Designing a nanobody against 7,8-dihydroneopterin aldolase

This site asks a binder to meet acidic side chains, exposed backbone and small hydrophobic patches all at once, across neighbouring helices and loops. The target is 7,8-dihydroneopterin aldolase from Brassicaceae, possibly one domain of it. Every structure and outcome here is computed, not measured in an assay.

Target sequence: MKSSLETTAPATVEPRVLGTESSEKNSSMTGDKLRLKGLKFYGHHGAIPEEKTLGQMFLVDIDAWMSLREAGESDNLADTISYVDIFSIAKEIVEGSPKNLLEAVAEQIASRTLETFHQITAVRVKVSKPNVALIKTTIDYLGVEIVRQRKH

Starting nanobody: QVQLQESGGGLVQPGGSLRLSCAASGDGFYINPMGWYRQAPGHQRELVAVKGYLYFTYYTESVKGRFTISRDNARKMVYLQMNSLKPEDTAVYYCNARVTGDDDESYRPYRYWGQGTQVTVSS

Computed backbone of the complex, before any changes:
């Protein structure tokens, strides 16, 4: 008997490098990274008028690829980019001007992080909201996850 | 190549104030973070304050509430406002910057130091 259709998804807790499309080598998403997980901000993003008026809590995760060796060796705050500054970018964007799409929120966080911190070579941004008006709370959350790499 | 130039040191009485400035010159680089270290005679150089590109600040315990670090990113300047100075603050103060080149081959950060400026607090 040949193997039947496998119904178990290969989902992982950290889908960052799930190998479905792992053919690109020289990715700047290898090595050290700074991770901010579970950031929560109140924002007014969404295409539905009630989302813009009432707002909701958004969950944001950020991975920022950069060298951590110098800071790890020195234990010196001067040898790294502070997660406080990356947190501040996400806060300003999610609490700022409403966007219609989670994709736009995530894109702004990623692009602003790369523009602001040249020492960061890649960023993964996940933005989620717990309630989706169009789905009527039949899921735990709806989200997007994007990856942006510094090119050239 | 980045060059750092400090200014603003001098002699003051206890309780006095000084404002140190540090200018980073050169092109084609990004600076994050910037900060101040100090070294008293017979002691190792110690971190005084750090300023990240946006909001992050750090102060060593002995200067909290008396010193304020700030920076002007457009002018590549960092400042240290030192109030309520004490004789224990007497040291050479060094500006420090962590620098990355702005092209892809220059991702490796380098640490640059100024020449130092003397601060003397005595009656």
């Amino acid at each position: 008997m040949k193997s039947s259709l496998e119904t178990t998804a290969p989902a992982t807790v950290e889908p960052r490098v799930l190998g479905t499309e792992s053919s690109e080598k020289n990715s700047s998403m290898t090595g050290d990274k700074l991770r901010l997980k579970g950031l929560k901000f109140y924002g007014h993003h969404g295409a539905i008028p009630e989302e813009k008026t009432l707002g909701q809590m958004f969950l944001v995760d950020i991975d920022a690829w950069m060298s951590l060796r110098e800071a790890g060796e020195s234990d010196n705050l001067a040898d790294t980019i502070s997660y406080v500054d990356i947190f501040s970018i996400a806060k300003e964007i999610v609490e700022g001007s409403p966007k219609n799409l989670l994709e736009a929120v995530a894109e702004q966080i990623a692009s602003r992080t790369l523009e602001t911190f040249h020492q960061i070579t890649a960023v993964r941004v996940k933005v989620s909201k717990p309630n989706v008006a169009l789905i009527k709370t039949t899921i735990d959350y709806l989200g997007v996850e994007i990856v942006r790499q510094r090119k050239h | 190549q980045v060059q750092l130039q400090e200014s603003g040191g001098g002699l003051v009485q206890p309780g006095g104030s000084l404002r140190l400035s540090c200018a980073a010159s050169g092109d084609g680089f990004y600076i994050n973070p910037m900060g101040w270290y100090r070294q008293a005679p017979g002691h190792q150089r110690e971190l005084v304050a750090v300023k990240g590109y946006l909001y992050f600040t750090y102060y060593t315990e002995s200067v909290k509430g008396r010193f304020t670090i700030s920076r002007d990113n457009a002018r590549k300047m960092v400042y240290l406002q030192m109030n309520s100075l004490k004789p224990e603050d007497t040291a050479v103060y060094y500006c420090n910057a962590r620098v990355t080149g702005d092209d892809d081959e220059s991702y490796r950060p380098y640490r640059y130091w100024g020449q130092g400026t003397q601060v003397t607090v005595s009656s």

Numbering is sequential along each chain, not by an antibody scheme. Each candidate is made from the running best, initially the starting nanobody, and compared with it.

1. Q: R111M would impair recognition of the target. True? A: True, recognition is predicted to suffer. In CDR3, R111 forms a salt bridge with target D79, which uncharged methionine cannot do. The candidate has no reliable pose, so the lost charge pairing is only a likely cause. R111 stays.

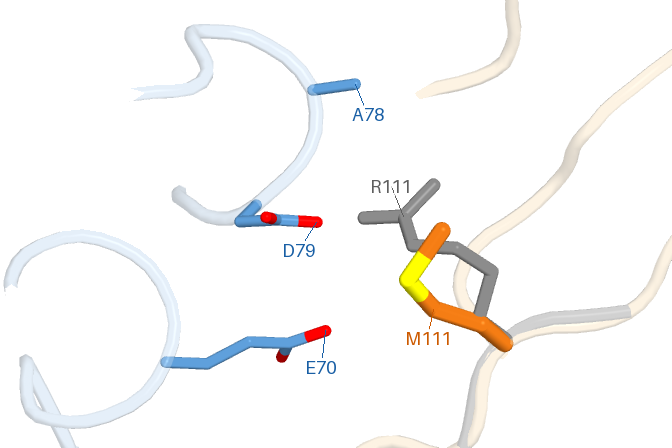
R111M laid onto the earlier pose near target E70, A78 and D79, with the old side chain gray, the new one orange and target residues blue. Here and below, any dashes link polar atoms that lie close in one sampled model; the text counts only contacts that most of the models share.

2. Q: Verdict on G52S? A: Detrimental, by prediction. G52 in CDR2 only grazes target D85. Serine adds a small polar side chain, but no dependable pose emerges to explain why it fares worse in this setting. The change is dropped.

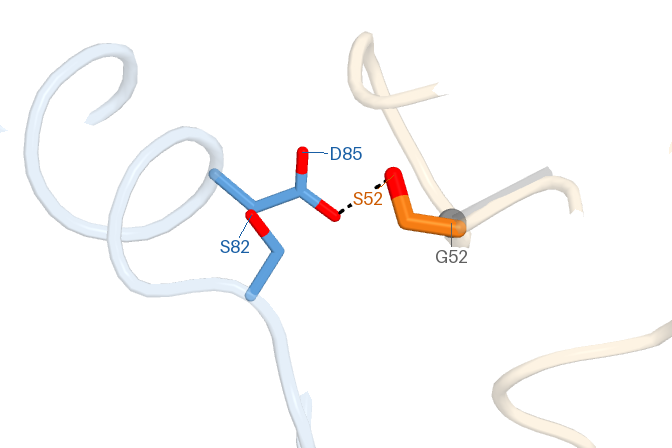
G52S with target S82 and D85.

3. Q: Is the effect of Y107H on affinity enhancing, neutral or detrimental? A: Detrimental, as modelled. Y107 in CDR3 rests against target T121 and R150. The candidate cannot be placed with confidence; perhaps the smaller, more polar histidine covers that surface less well. Tyrosine stays.

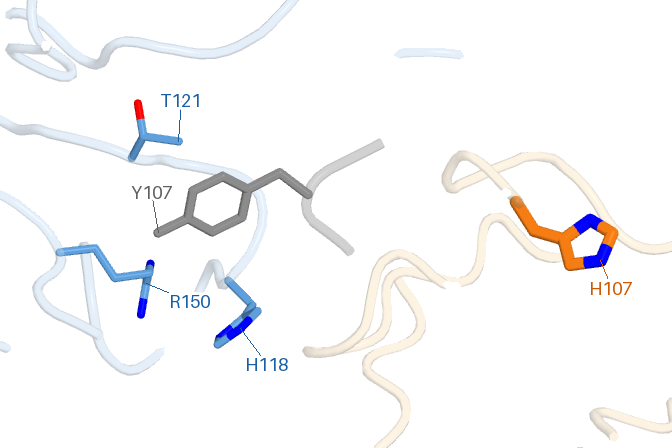
Y107H laid onto the earlier pose near target H118, T121 and R150.

4. Q: What consequence does Y53G have for binding? A: Predicted binding becomes weaker. Y53 in CDR2 lies against target T116 and hydrogen-bonds to D85 through its backbone. Glycine offers no side chain and may loosen the loop, though the pose is too uncertain to tell. The running best stands.

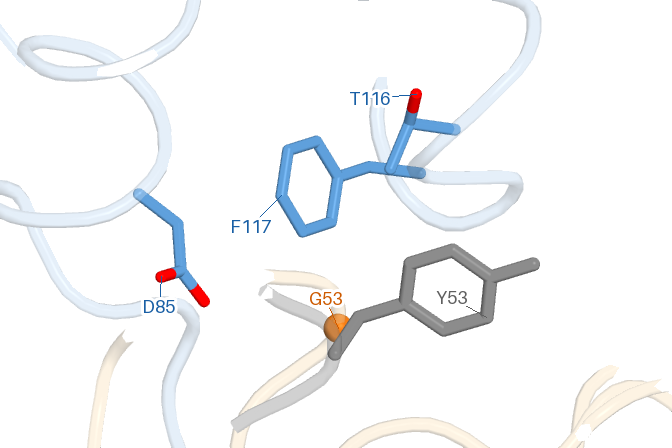
Y53G with target D85, T116 and F117.

5. Q: Does the binder attach better after D103Y? A: No, it is expected to attach less well. D103 in CDR3 has no consistent target contact, and the tyrosine candidate has no trustworthy pose, so contacts do not explain the loss. Aspartate stays.

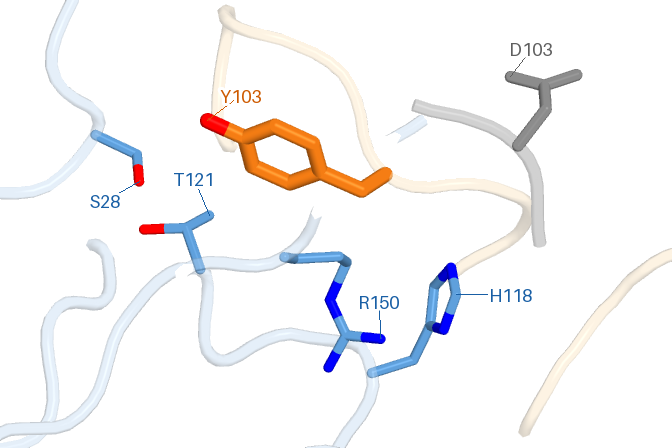
D103Y laid onto the earlier pose near target S28, H118, T121 and R150.

6. Q: How would binding shift if the binder took on P33N? A: It is predicted to strengthen. In CDR1, proline simply rests on target A78, whereas asparagine hydrogen-bonds to the backbone of A78 and T80. Its amide plausibly suits the exposed peptide groups of this loop. Binder T100 also gains a hydrogen bond to H118, and binder P109 meets Q119. P33N enters the running best.

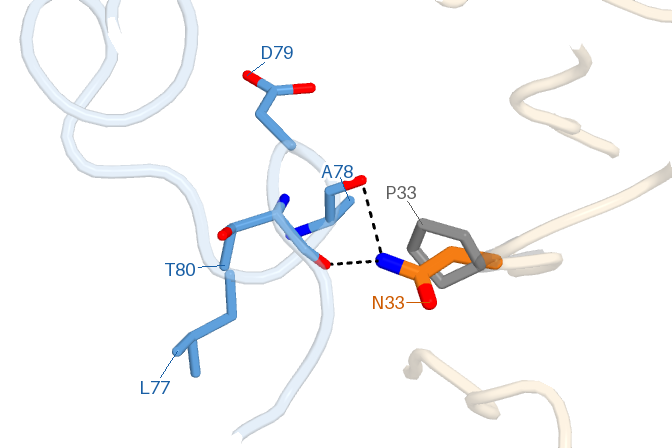
P33N with target L77, A78, D79 and T80.

7. Q: L54T with Y58L would impair recognition. True? A: True, according to the prediction. In CDR2, threonine keeps the backbone bond to target D85 but loses leucine's packing against D85, I89 and T116. L58 touches target L77 as tyrosine does. Binder Y53 gains contact with F117, while framework Y37 loses its hydrogen bond to N76. Reduced hydrophobic cover may matter, but neither change is isolated. Both are dropped.

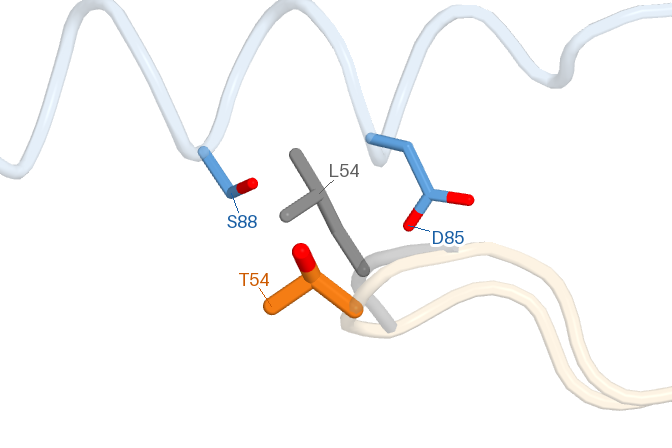
L54T with target D85 and S88, the old binder laid onto the new pose.

8. Q: Verdict on Y55V? A: Beneficial, as computed. This CDR2 position gives up a hydrogen bond to target E92, keeps its backbone bond to D85 and its contact with S88, and now also touches V84. A compact hydrophobic group seems to suit this helix face better than a long ring. Y55V is carried forward.

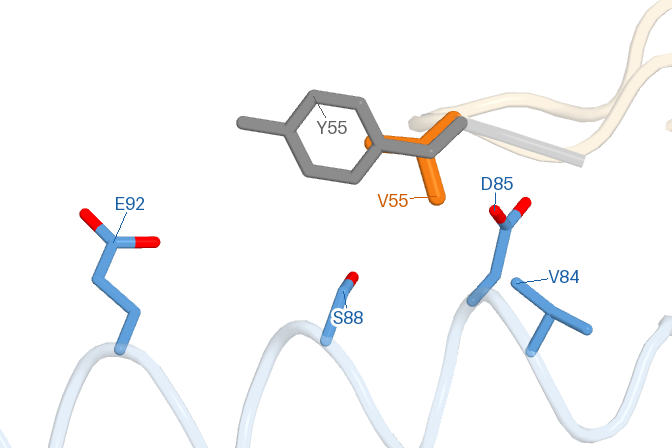
Y55V with target V84, D85, S88 and E92.

9. Q: Is T100H enhancing, neutral or detrimental? A: Detrimental to predicted affinity. T100 in CDR3 hydrogen-bonds to target H118 and nestles against H118 and Q119; histidine retains only the H118 packing. Binder F56 gains contact with V84, but binder Y107 leaves H118, P109 leaves Q119, and R111 loses a salt bridge to E70. The larger ring may unsettle the loop. Threonine stays.

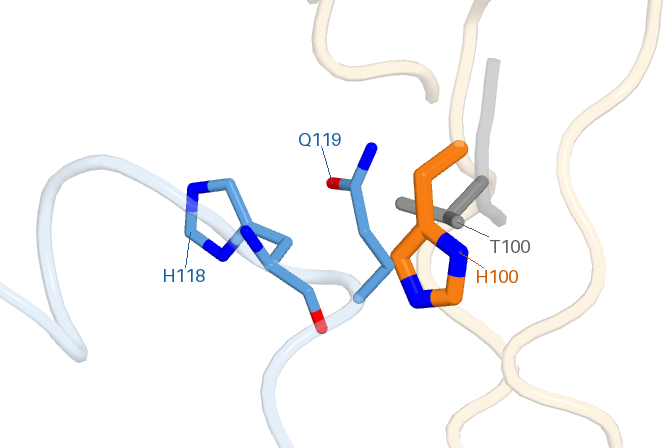
T100H with target H118 and Q119.

10. Q: What do Y58I and R111G together do to binding? A: Predicted binding becomes much weaker. I58 still touches target L77, but glycine forfeits R111's salt bridges to E70 and D79. Binder R98 also loses its bonds to both residues, and L54 leaves F117. New contacts from binder N32 to Q119 and R98 to A78 do not compensate. Lost charge pairing would fit R111M too, though Y58I may contribute. Neither change is kept.

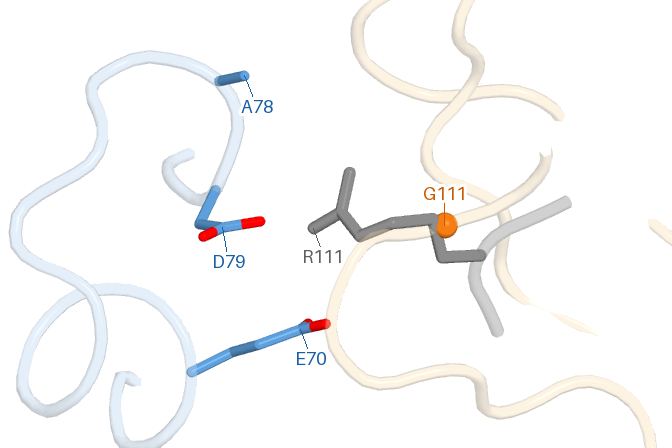
R111G with target E70, A78 and D79.

11. Q: Does the binder attach better after G52L and Y107R? A: No, its modelled attachment is far poorer, with no convincing pose. Leucine may crowd the spot beside target D85. Arginine replaces a ring lying on H118, T121 and R150, and could repel R150. Either change might be responsible, and both are discarded.

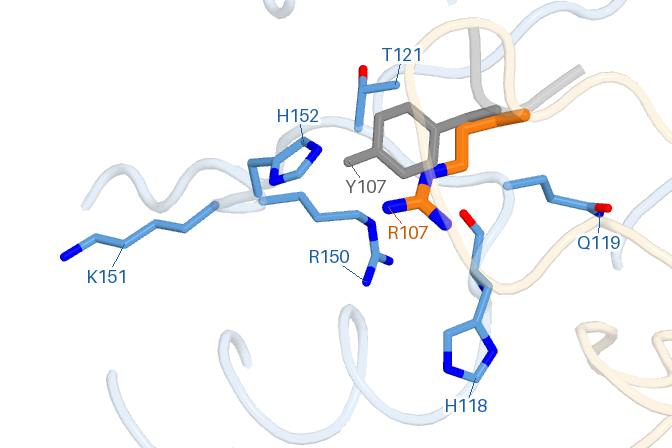
Y107R with target H118, Q119, T121, R150, K151 and H152.

12. Q: How would binding shift with N33Y and L54P? A: It is predicted to weaken greatly, and the pose is unresolved. Tyrosine removes the amide that bonds to the target's A78 and T80 backbone. Proline lacks the backbone NH to donate to D85, and leucine's reach toward I89, T116 and F117. Both losses are plausible, but they cannot be separated. The running best stands.

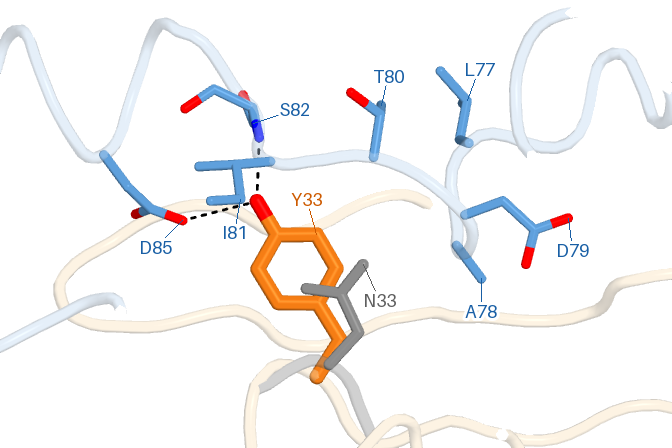
N33Y with target L77, A78, D79, T80, I81, S82 and D85.

13. Q: Y30P with Y107F would impair recognition. True? A: True, and the predicted loss is large. Yet P30 in CDR1 still touches target H118, and F107 still covers H118, T121 and R150. Binder N33 gains a bond to the L77 backbone, while T100 loses its bond to H118 and P109 leaves Q119. These modest shifts do not readily explain so large a drop. Both tyrosines stay.

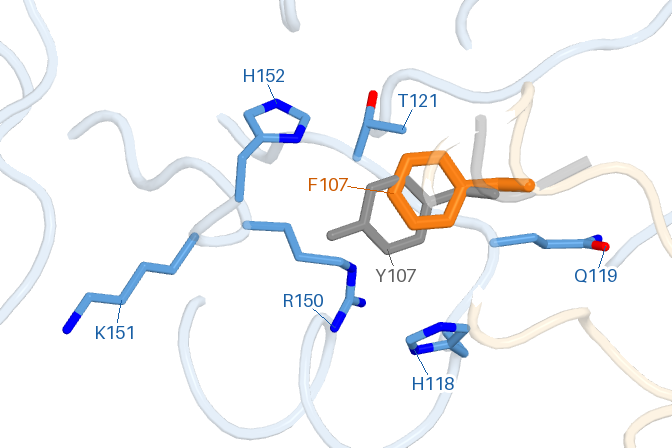
Y107F with target H118, Q119, T121, R150, K151 and H152.

14. Q: Verdict on G52R? A: Strongly detrimental, by prediction. Glycine sits just at the edge of target D85, where arginine might offer a salt bridge, but no credible pose results. There may be too little room for so long a side chain. The change is dropped.

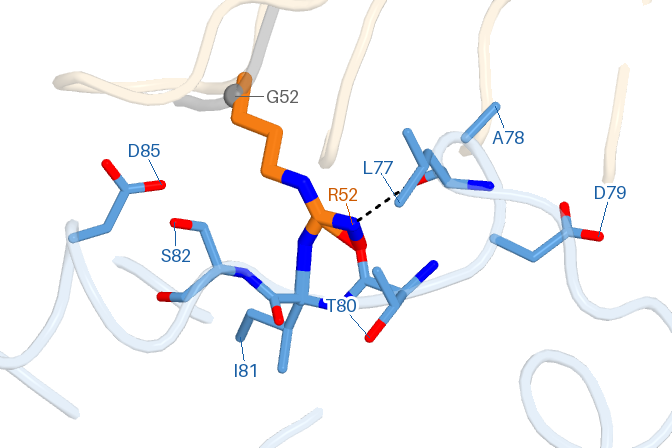
G52R with target L77, A78, D79, T80, I81, S82 and D85.

15. Q: Is G101L enhancing, neutral or detrimental? A: Enhancing for computed affinity. Both glycine and leucine at this CDR3 position merely brush target H118. Binder F56 gains contact with V84, and P109 loses Q119. Direct contacts do not explain the gain; leucine may restrict the loop's flexibility. G101L joins the running best.

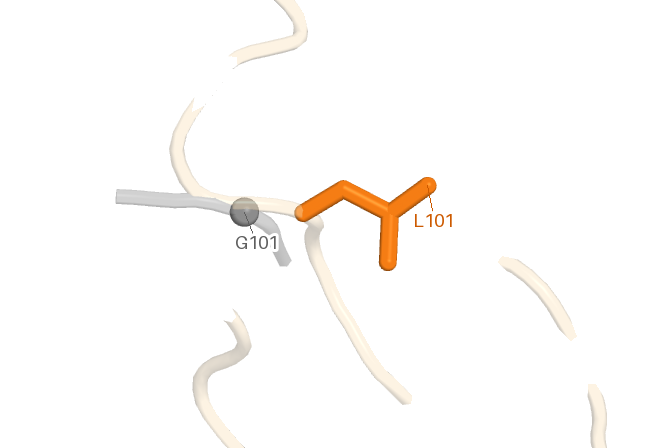
G101L, with no target residue close enough to be drawn.

16. Q: What do G52S and Y53N together do to binding? A: Predicted binding becomes stronger. The pose shifts, and S52 hydrogen-bonds to target D85. N53 bonds to the T116 backbone, replacing tyrosine's packing there and its backbone bond to D85. Binder N32 and P109 engage Q119, and Y107 bonds to H152, while L54 loses its backbone bond to D85 and F56 leaves V84. G52S alone fares worse in the starting nanobody, so serine's value seems to depend on Y53N or the other changes kept since. Both changes are retained.

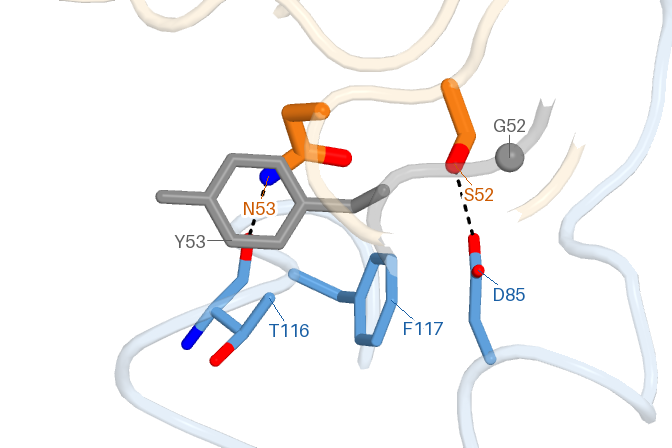
Y53N and G52S with target D85, T116 and F117.

The overall best carries P33N, G52S, Y53N, Y55V and G101L. It is predicted to bind far better than the starting nanobody, with a confidently modelled interface.

Final nanobody: QVQLQESGGGLVQPGGSLRLSCAASGDGFYINNMGWYRQAPGHQRELVAVKSNLVFTYYTESVKGRFTISRDNARKMVYLQMNSLKPEDTAVYYCNARVTLDDDESYRPYRYWGQGTQVTVSS

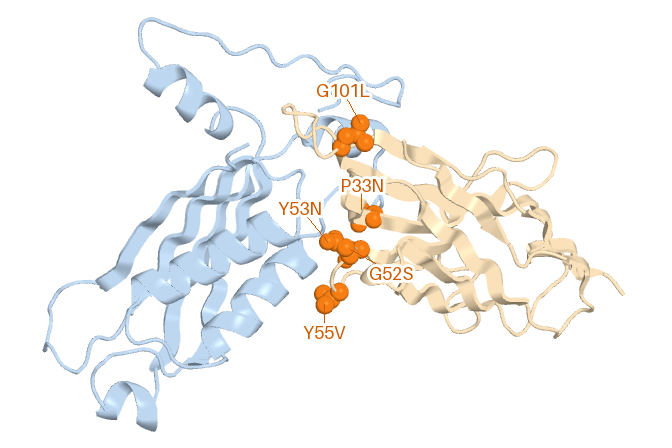
The whole final complex, with the target pale blue, the binder pale orange and side chains that differ from the start as orange spheres.

What does this target want? The predictions favor arginines at binder positions 98 and 111 facing target E70 and D79, and asparagine at 33 to bond with the backbone of A78 and T80. Along the helix bearing target D85, they favor leucine at binder 54, compact valine at 55, and the backbone bonds that 55 and 56 make to D85. Binder F56 and Y58 cover target L77. Serine at 52 is favored only in the later setting, alongside asparagine at 53.

Around target H118, Q119, T121 and R150, the predictions favor small, polar threonine at binder 100 and tyrosine at 107. Leucine at 101 appears to help indirectly.

They argue against removing the charge at 111, placing a long side chain at 52, or introducing glycine at 53, histidine at 100 or 107, or tyrosine at 103. Proline at 30 or 54 also fares poorly, though each appears only alongside another change.